Researcher: The target is bacterial NADH-quinone oxidoreductase subunit F, possibly just one domain of it.

Target sequence: MGTPFKDLREMAGGVSNGRKLKAVIPGGSSVPVLPGDIMMDCTMDYDSIAKAGSMLGSGAVIVMDETTDMVLTLRRIARFYFSESCGQCTPCREGTGWLYRMLNRIIDGQGLPEDITRLEEVSHKIEGRTICALGDAAAMPVWSFIKHYRHEFEYYVEHKRSIIENAA

Starting minibinder: SKDLLFFKFEAYTEEGNRMEMFPYVDLSPGRTVEEMKQELDEQEKEFLPFLDEEGQKKVREGFAALKKQVQ

The two are predicted to dock like this:
Amino acid sequence: MGTPFKDLREMAGGVSNGRKLKAVIPGGSSVPVLPGDIMMDCTMDYDSIAKAGSMLGSGAVIVMDETTDMVLTLRRIARFYFSESCGQCTPCREGTGWLYRMLNRIIDGQGLPEDITRLEEVSHKIEGRTICALGDAAAMPVWSFIKHYRHEFEYYVEHKRSIIENAA
Amino acid sequence: SKDLLFFKFEAYTEEGNRMEMFPYVDLSPGRTVEEMKQELDEQEKEFLPFLDEEGQKKVREGFAALKKQVQ
Repeated sequence: MGTPFKDLREMAGGVSNGRKLKAVIPGGSSVPVLPGDIMMDCTMDYDSIAKAGSMLGSGAVIVMDETTDMVLTLRRIARFYFSESCGQCTPCREGTGWLYRMLNRIIDGQGLPEDITRLEEVSHKIEGRTICALGDAAAMPVWSFIKHYRHEFEYYVEHKRSIIENAA
Repeated sequence: SKDLLFFKFEAYTEEGNRMEMFPYVDLSPGRTVEEMKQELDEQEKEFLPFLDEEGQKKVREGFAALKKQVQ
């Protein structure tokens, strides 16, 4: 059994700056995100993380707190995978571009409620359907962010701005 | 515990989102220096692409220090 994530968080200062844990990506940007409360019950081993619905990957742990806009974060990840597509696999190149452009549309206040469901559906269609592993890496953040933080995407659609008050 | 070497840093994406990152390596008996360095290289690769230039500098410096500690 690996090191409890709770212990890693305490070693890193615990509740530093008074901010609350929101989300964790336990294996780098290419694996599904987990809500912080679920991650607090995990150990850093493949079996524990897999049971929680993610992957340990390289073991690179990214922690996000209550000030994080999950939609903007997902767009940054989507931009990266779109820019990293080598173009040798048309479904990957077109799929990553589509995901990125749709996230831009939502953030810019042009999103529709069905766009969130479409993002989720398209990410599942990309996963496992490309020549290289990039398609899986691009897809898993999209459906997992929507699975756990759908209300933030819905807020953008309804209110045309972030649910996170740091900008206004 | 003493069988875990890690480094914590705070960094920002190009969009200004704040993140905390925990590169770490398990020092358990039976691990070779080469295995630990390869894991650190893989973790570094996962952090760099999302960060602004200042964050990338911090990550490269932090990983260089970690790699020295496992030698």

Modeller: All structures and binding effects discussed here are computed, not measured.

Researcher: The first step mutates the binder with K8E and Q43F. What happens?

Modeller: The pair is predicted to impair binding, so we keep the starting design. Binder loop residue K8 originally hydrogen-bonds to the backbone of target A12, and Q43, in the first helix, to that of target S58. Neither new side chain can donate such a bond, which may matter, but the mutant's placement is too uncertain to describe its contacts.

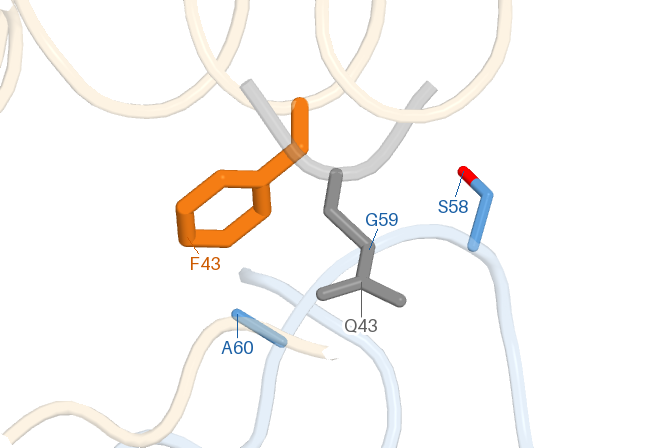
Q43F is shown near target S58, G59 and A60, with the old side chain gray, the new one orange and target residues blue. These views use one predicted model apiece and draw its polar contacts as dashes; the description keeps to bonds found in a majority of the models.

Researcher: What about E14Y, E20V and F22I?

Modeller: The ranking is essentially unchanged, and we leave them out. Binder loop position 14 trades a salt bridge with target R79 for contact with R76. In the third strand, V20 and I22 keep their backbone hydrogen bonds to target V63 and V61. Such strand pairing uses the main chain, which may explain the tolerance.

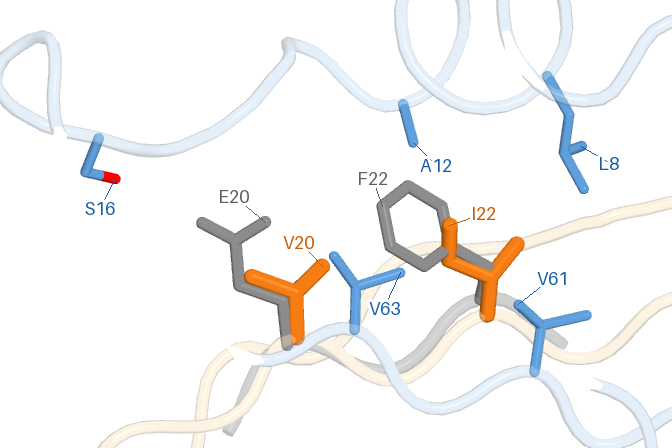
F22I and E20V are shown with target L8, A12, V61 and V63.

Researcher: And E46S with F47V, in the first helix?

Modeller: The prediction stays level, so neither is adopted. Binder position 46 leaves target G28 to touch G59 and hydrogen-bond to the A60 backbone. The smaller V47 still reaches target I62 but loses A60. The new bond may offset the lost packing.

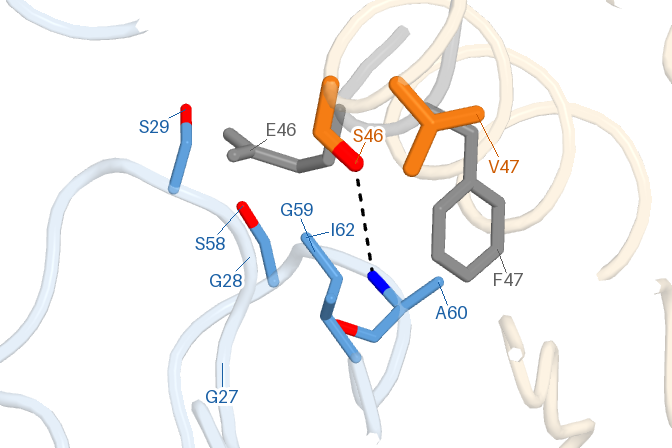
E46S and F47V are shown with target G28, G59, A60 and I62.

Researcher: How do F6D, K8I and E15D fare?

Modeller: They rank about the same and are not kept. In the binder's first strand, D6 gives up most of phenylalanine's contact with target M11 and A12, but I8 now lies against both, perhaps compensating. Binder loop position 15 moves from target R76 to L72 and a salt bridge with R75.

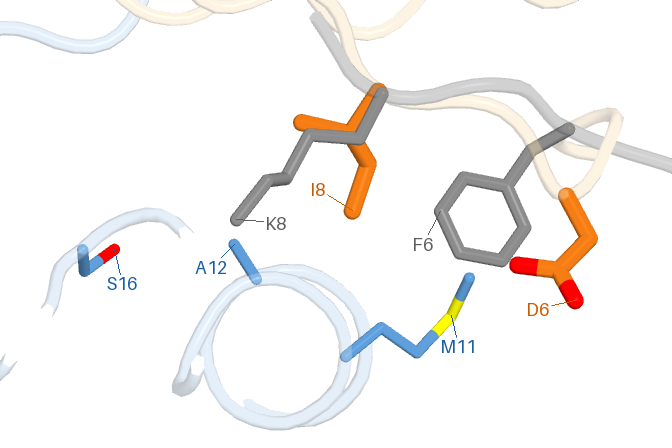
K8I and F6D are shown with target M11, A12 and S16.

Researcher: Next are E14W, E20L and Q43S.

Modeller: There is no clear predicted change, and the starting design stays. The binder shifts, with W14 resting on target R76 instead of pairing with R79. L20 keeps its backbone bond and adds contact with target A12. S43 bonds to the backbone of target G59 instead of S58, suggesting that a smaller polar residue can serve here.

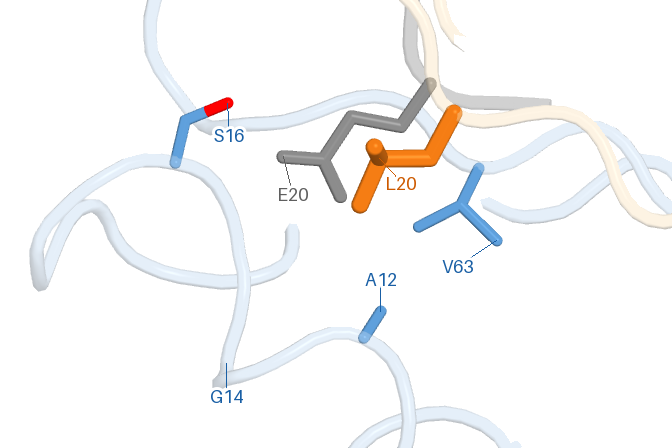
E20L is shown with target A12, G14, S16 and V63.

Researcher: What do E14D and M19L do?

Modeller: They are predicted to boost binding, and both enter the working design. The shorter D14 forms salt bridges with target R76 as well as R79, while binder E15 gains R75 and R79. In the third strand, L19 adds target M64 to its contact with I62. Better charge pairing with this arginine-rich helix and extra hydrophobic contact could both contribute.

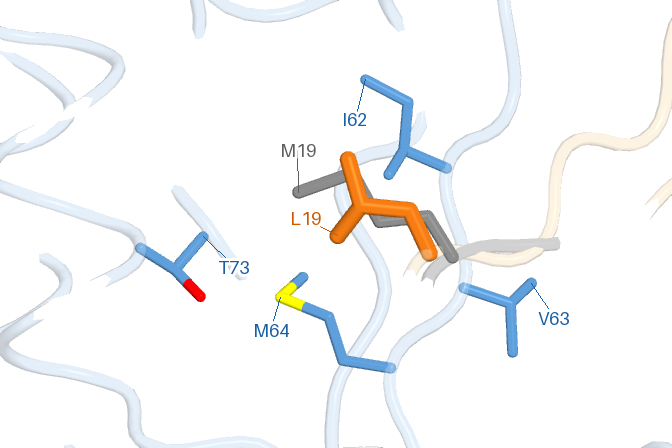
M19L is shown with target I62, V63, M64 and T73.

Researcher: From there, what about D14Y and R18E?

Modeller: The modelled interface deteriorates sharply, and both are dropped. Binder Y14 still touches target R76 but loses aspartate's salt bridges. In the third strand, E18 pairs with target R19, at the cost of arginine's bonds to D65 and T67. Tyrosine at 14 was tolerated earlier, which casts suspicion on R18E, though it then replaced glutamate in a different background.

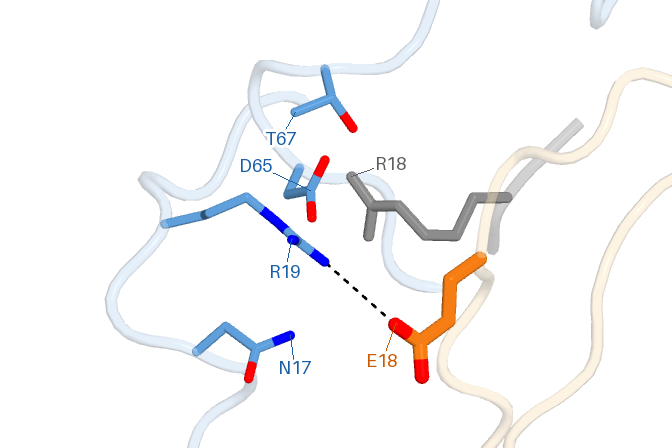
R18E is shown with target R19, D65 and T67.

Researcher: Take N17R with E39D.

Modeller: That variant ranks lower and is set aside. Binder N17, in the third strand, only grazes target L72, T73 and R76, whereas arginine reaches the backbones of T67 and N166. The binder shifts and loses first-strand contacts with target T3 and A12. Position 39 has no lasting contact either way, so the long arginine may be displacing the binder.

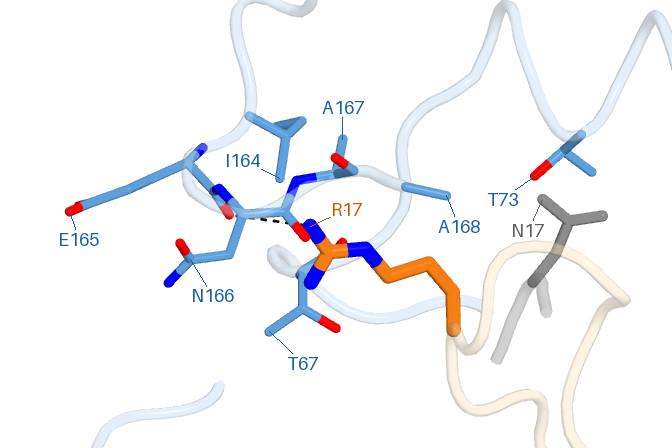
N17R is shown with target T67, T73, N166 and A167.

Researcher: How about F6V, F22I and V70L?

Modeller: This set comes out ahead in the prediction and is carried forward. Binder V6 touches target L8, M11 and A12, as phenylalanine did. I22 keeps its backbone bond to target V61 and trades V63 for L8, while L70, in the second helix, stays off the interface. Binder N17 gains hydrogen bonds to target D69 and T73. Compact branched residues suit strands and may seat the sheet better, but no single mutation can be credited.

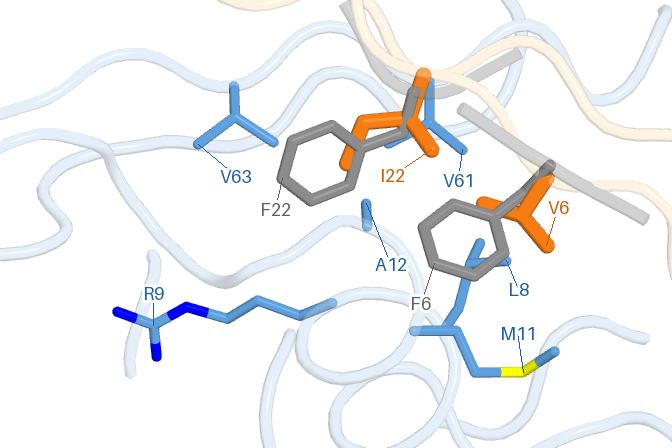
F22I and F6V are shown with target L8, M11, A12, V61 and V63.

Researcher: What follows from E15R and F50Y?

Modeller: Predicted binding holds steady, and neither is kept. Binder R15 puts a positive charge beside target R75, where glutamate had a salt bridge, but D14 picks up that pairing. Y50, in the first helix, touches the same target residues as phenylalanine: I25, S29, I62, T73 and I77. The added hydroxyl seems to be accommodated.

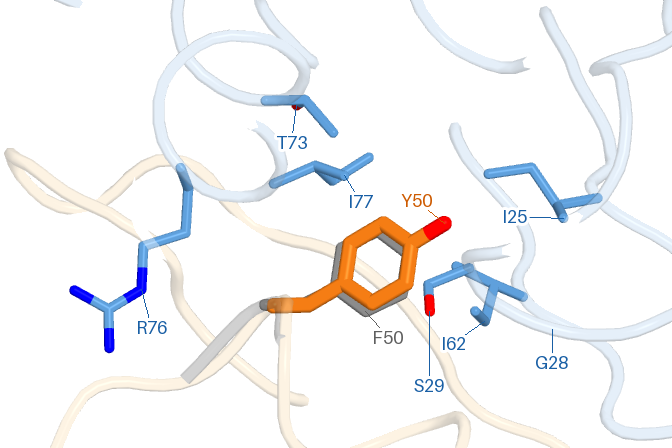
F50Y is shown with target I25, S29, I62, T73 and I77.

Researcher: And I22V with E46Q?

Modeller: The ranking hardly moves, so the working design stands. Binder V22 loses target L8 and A12 but remains paired with V61. By now binder E46 has a hydrogen-bond network with target S29 and S30, and glutamine preserves much of it, suggesting that the charge is dispensable in this setting.

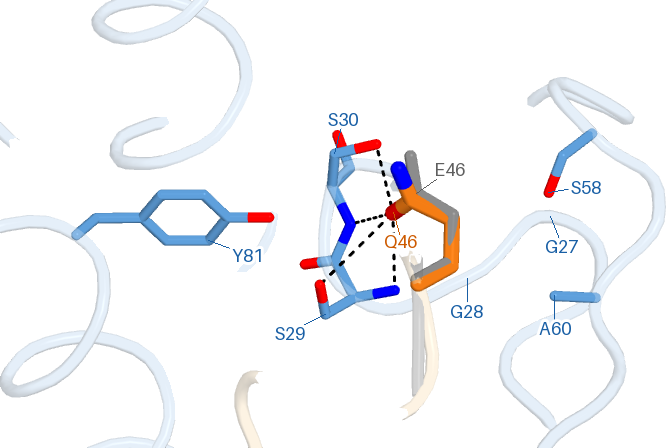
E46Q is shown with target G28, S29, S30 and A60.

Researcher: What is the effect of R18H and L66M?

Modeller: The modelled interface improves, and we adopt both. Binder R18 pairs with target D65 but sits close to the positive R19. Histidine, usually neutral, hydrogen-bonds to both, plausibly easing repulsion without giving up D65. Binder E20 also gains a salt bridge with target R9. M66, in the second helix, makes no persistent contact, though an indirect effect is possible.

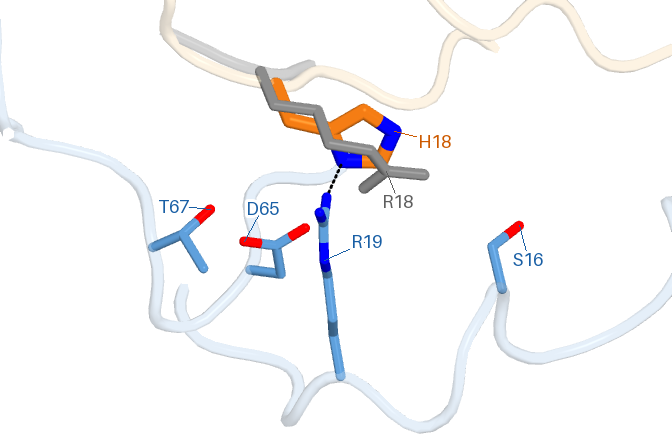
R18H is shown with target S16, R19, D65 and T67.

Researcher: Then Y12M and F50I?

Modeller: They are predicted to improve binding and join the working design. Binder position 12, in the second strand, loses a faint contact with target R19. I50 keeps target I62, T73 and I77 while releasing I25 and S29, and neighbouring binder P49 gains target Y81. A smaller hydrophobe may let the helix settle differently, but the contacts alone do not explain the gain.

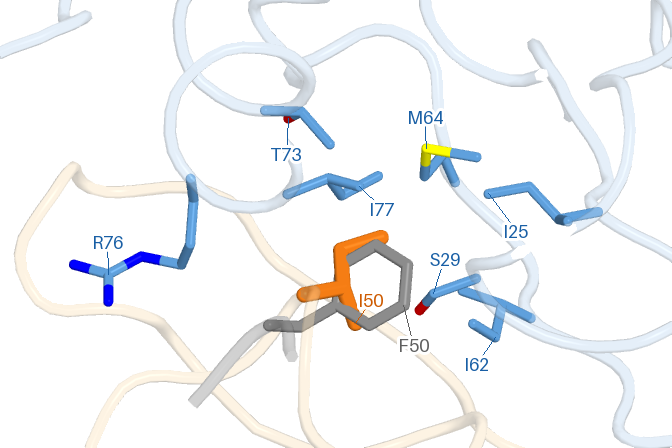
F50I is shown with target I25, S29, I62, T73 and I77.

Researcher: How does the binder take F47L and L51I?

Modeller: It comes out behind in the prediction, so both are discarded. Binder L47 retains target A60 and I62 but loses V61, and loop position 51 loses a slight contact with target R76. Binder Y24 and E46 also lose hydrogen bonds to the target backbone. The ring may help position these residues, although valine at 47 was tolerated in an earlier background.

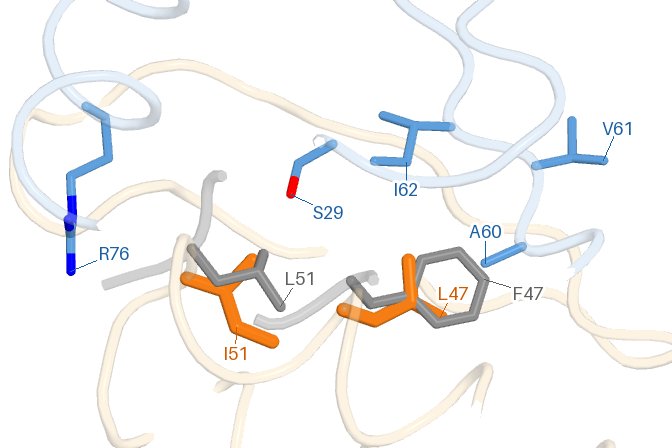
F47L and L51I are shown with target A60, V61, I62 and R76.

Researcher: What about E42M together with E46Q?

Modeller: That is predicted to diminish binding and is not retained. Binder position 42, in the first helix, only brushes target S58 before and after. Q46 still bonds to target S29 but loses S30 and the main-chain pairing with S29. Since E46Q was tolerated before, the cause could be M42 or the changed background.

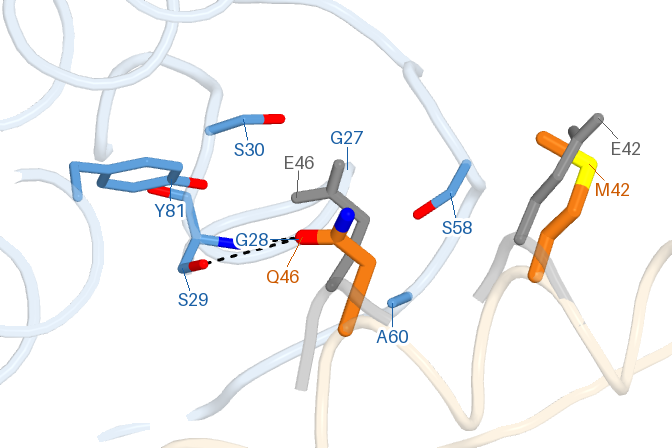
E46Q and E42M are shown with target G28, S29, S30 and S58.

Researcher: And M21I with P49V?

Modeller: The variant ranks far lower, and we keep neither. Binder position 21, in the third strand, is marginal to the interface with either residue. V49 keeps target F80 and gains a backbone bond to R76, but loses proline's contacts with S29 and Y81. Proline's rigid ring may shape this end of the helix to fit the aromatic pair, though M21I could share the blame.

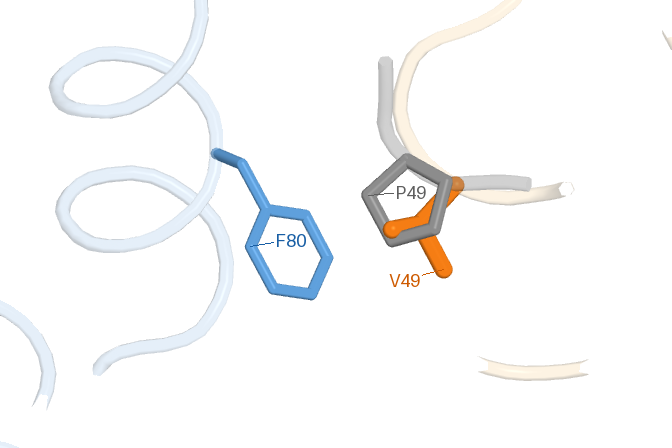
P49V is shown with target F80, the old binder laid onto the new pose.

Researcher: What happens with E46P and Q56S?

Modeller: They are predicted to impair binding severely and are rejected. Binder P46 scarcely reaches target S29, and the network with S29 and S30 disappears. Proline has neither a polar side chain nor a backbone NH, and can distort a helix, making it the likelier cause. Position 56, in the second helix, loses only a glancing contact with target F80.

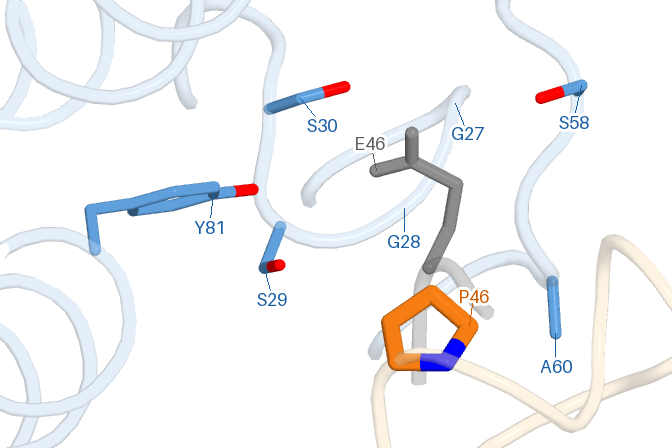
E46P is shown with target G28, S29 and S30.

Researcher: How do K8P and N17T turn out?

Modeller: The modelled interface deteriorates, leaving the working design as it is. Binder P8 still touches target A12 but cannot make lysine's bond to the G14 backbone. T17 keeps the bond to target T73 and touches L72, but loses T68 and D69. Isoleucine at 8 was tolerated earlier, so proline's rigidity or threonine's shorter reach may matter more than losing lysine.

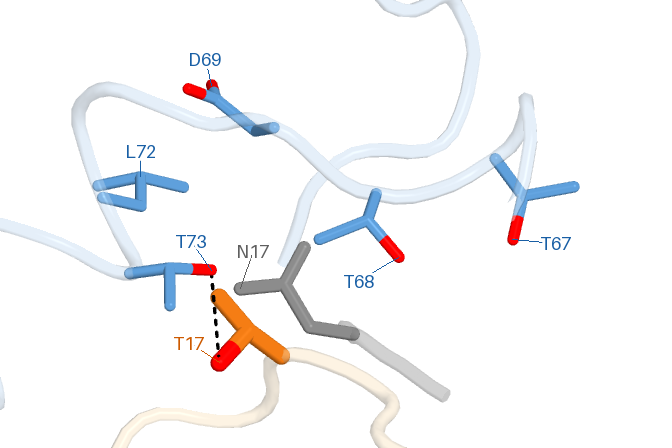
N17T is shown with target T68, D69, L72 and T73.

Researcher: Which design is best overall?

Modeller: The one carrying F6V, Y12M, E14D, R18H, M19L, F22I, F50I, L66M and V70L. It ranks far higher than the start, and its interface is confidently predicted.

Final sequence: SKDLLVFKFEAMTDEGNHLEMIPYVDLSPGRTVEEMKQELDEQEKEFLPILDEEGQKKVREGFAAMKKQLQ

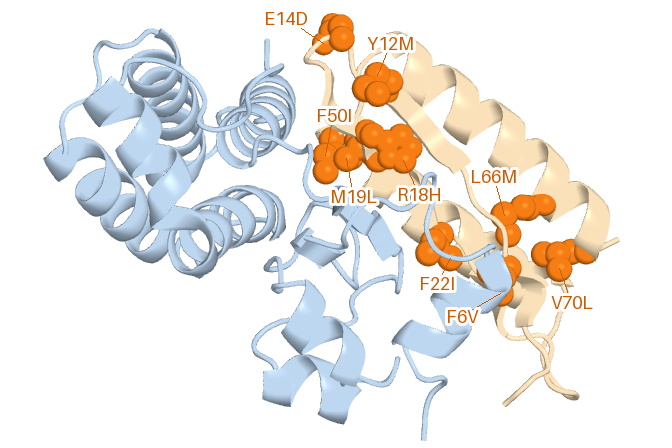
The final complex shows the target in pale blue and the binder in pale orange, with side chains that differ from the start as orange spheres.

Researcher: What does this target want from a binder?

Modeller: The predictions favor a strand whose positions 20 and 22 pair with the backbone of target V63 and V61. Around it they favor compact hydrophobes: binder V6 and I22 against target L8 and A12, L19 against M64, and I50 against I62 and I77. Binder F47 covers target A60 to I62, and P49 meets F80 and Y81.

Among polar contacts, they favor aspartate at binder 14 facing target R76, asparagine at 17 reaching D69 and T73, and histidine at 18 near D65. Binder 43 suits a hydrogen-bond donor for the backbone around target S58, and 46 a polar residue, preferably glutamate, for S29 and S30.

Variants with proline at binder 8 or 46, valine at 49, glutamate at 18 or arginine at 17 all rank lower, as does K8E with Q43F. Each came with another mutation, so these are changes to avoid provisionally, on predicted evidence alone.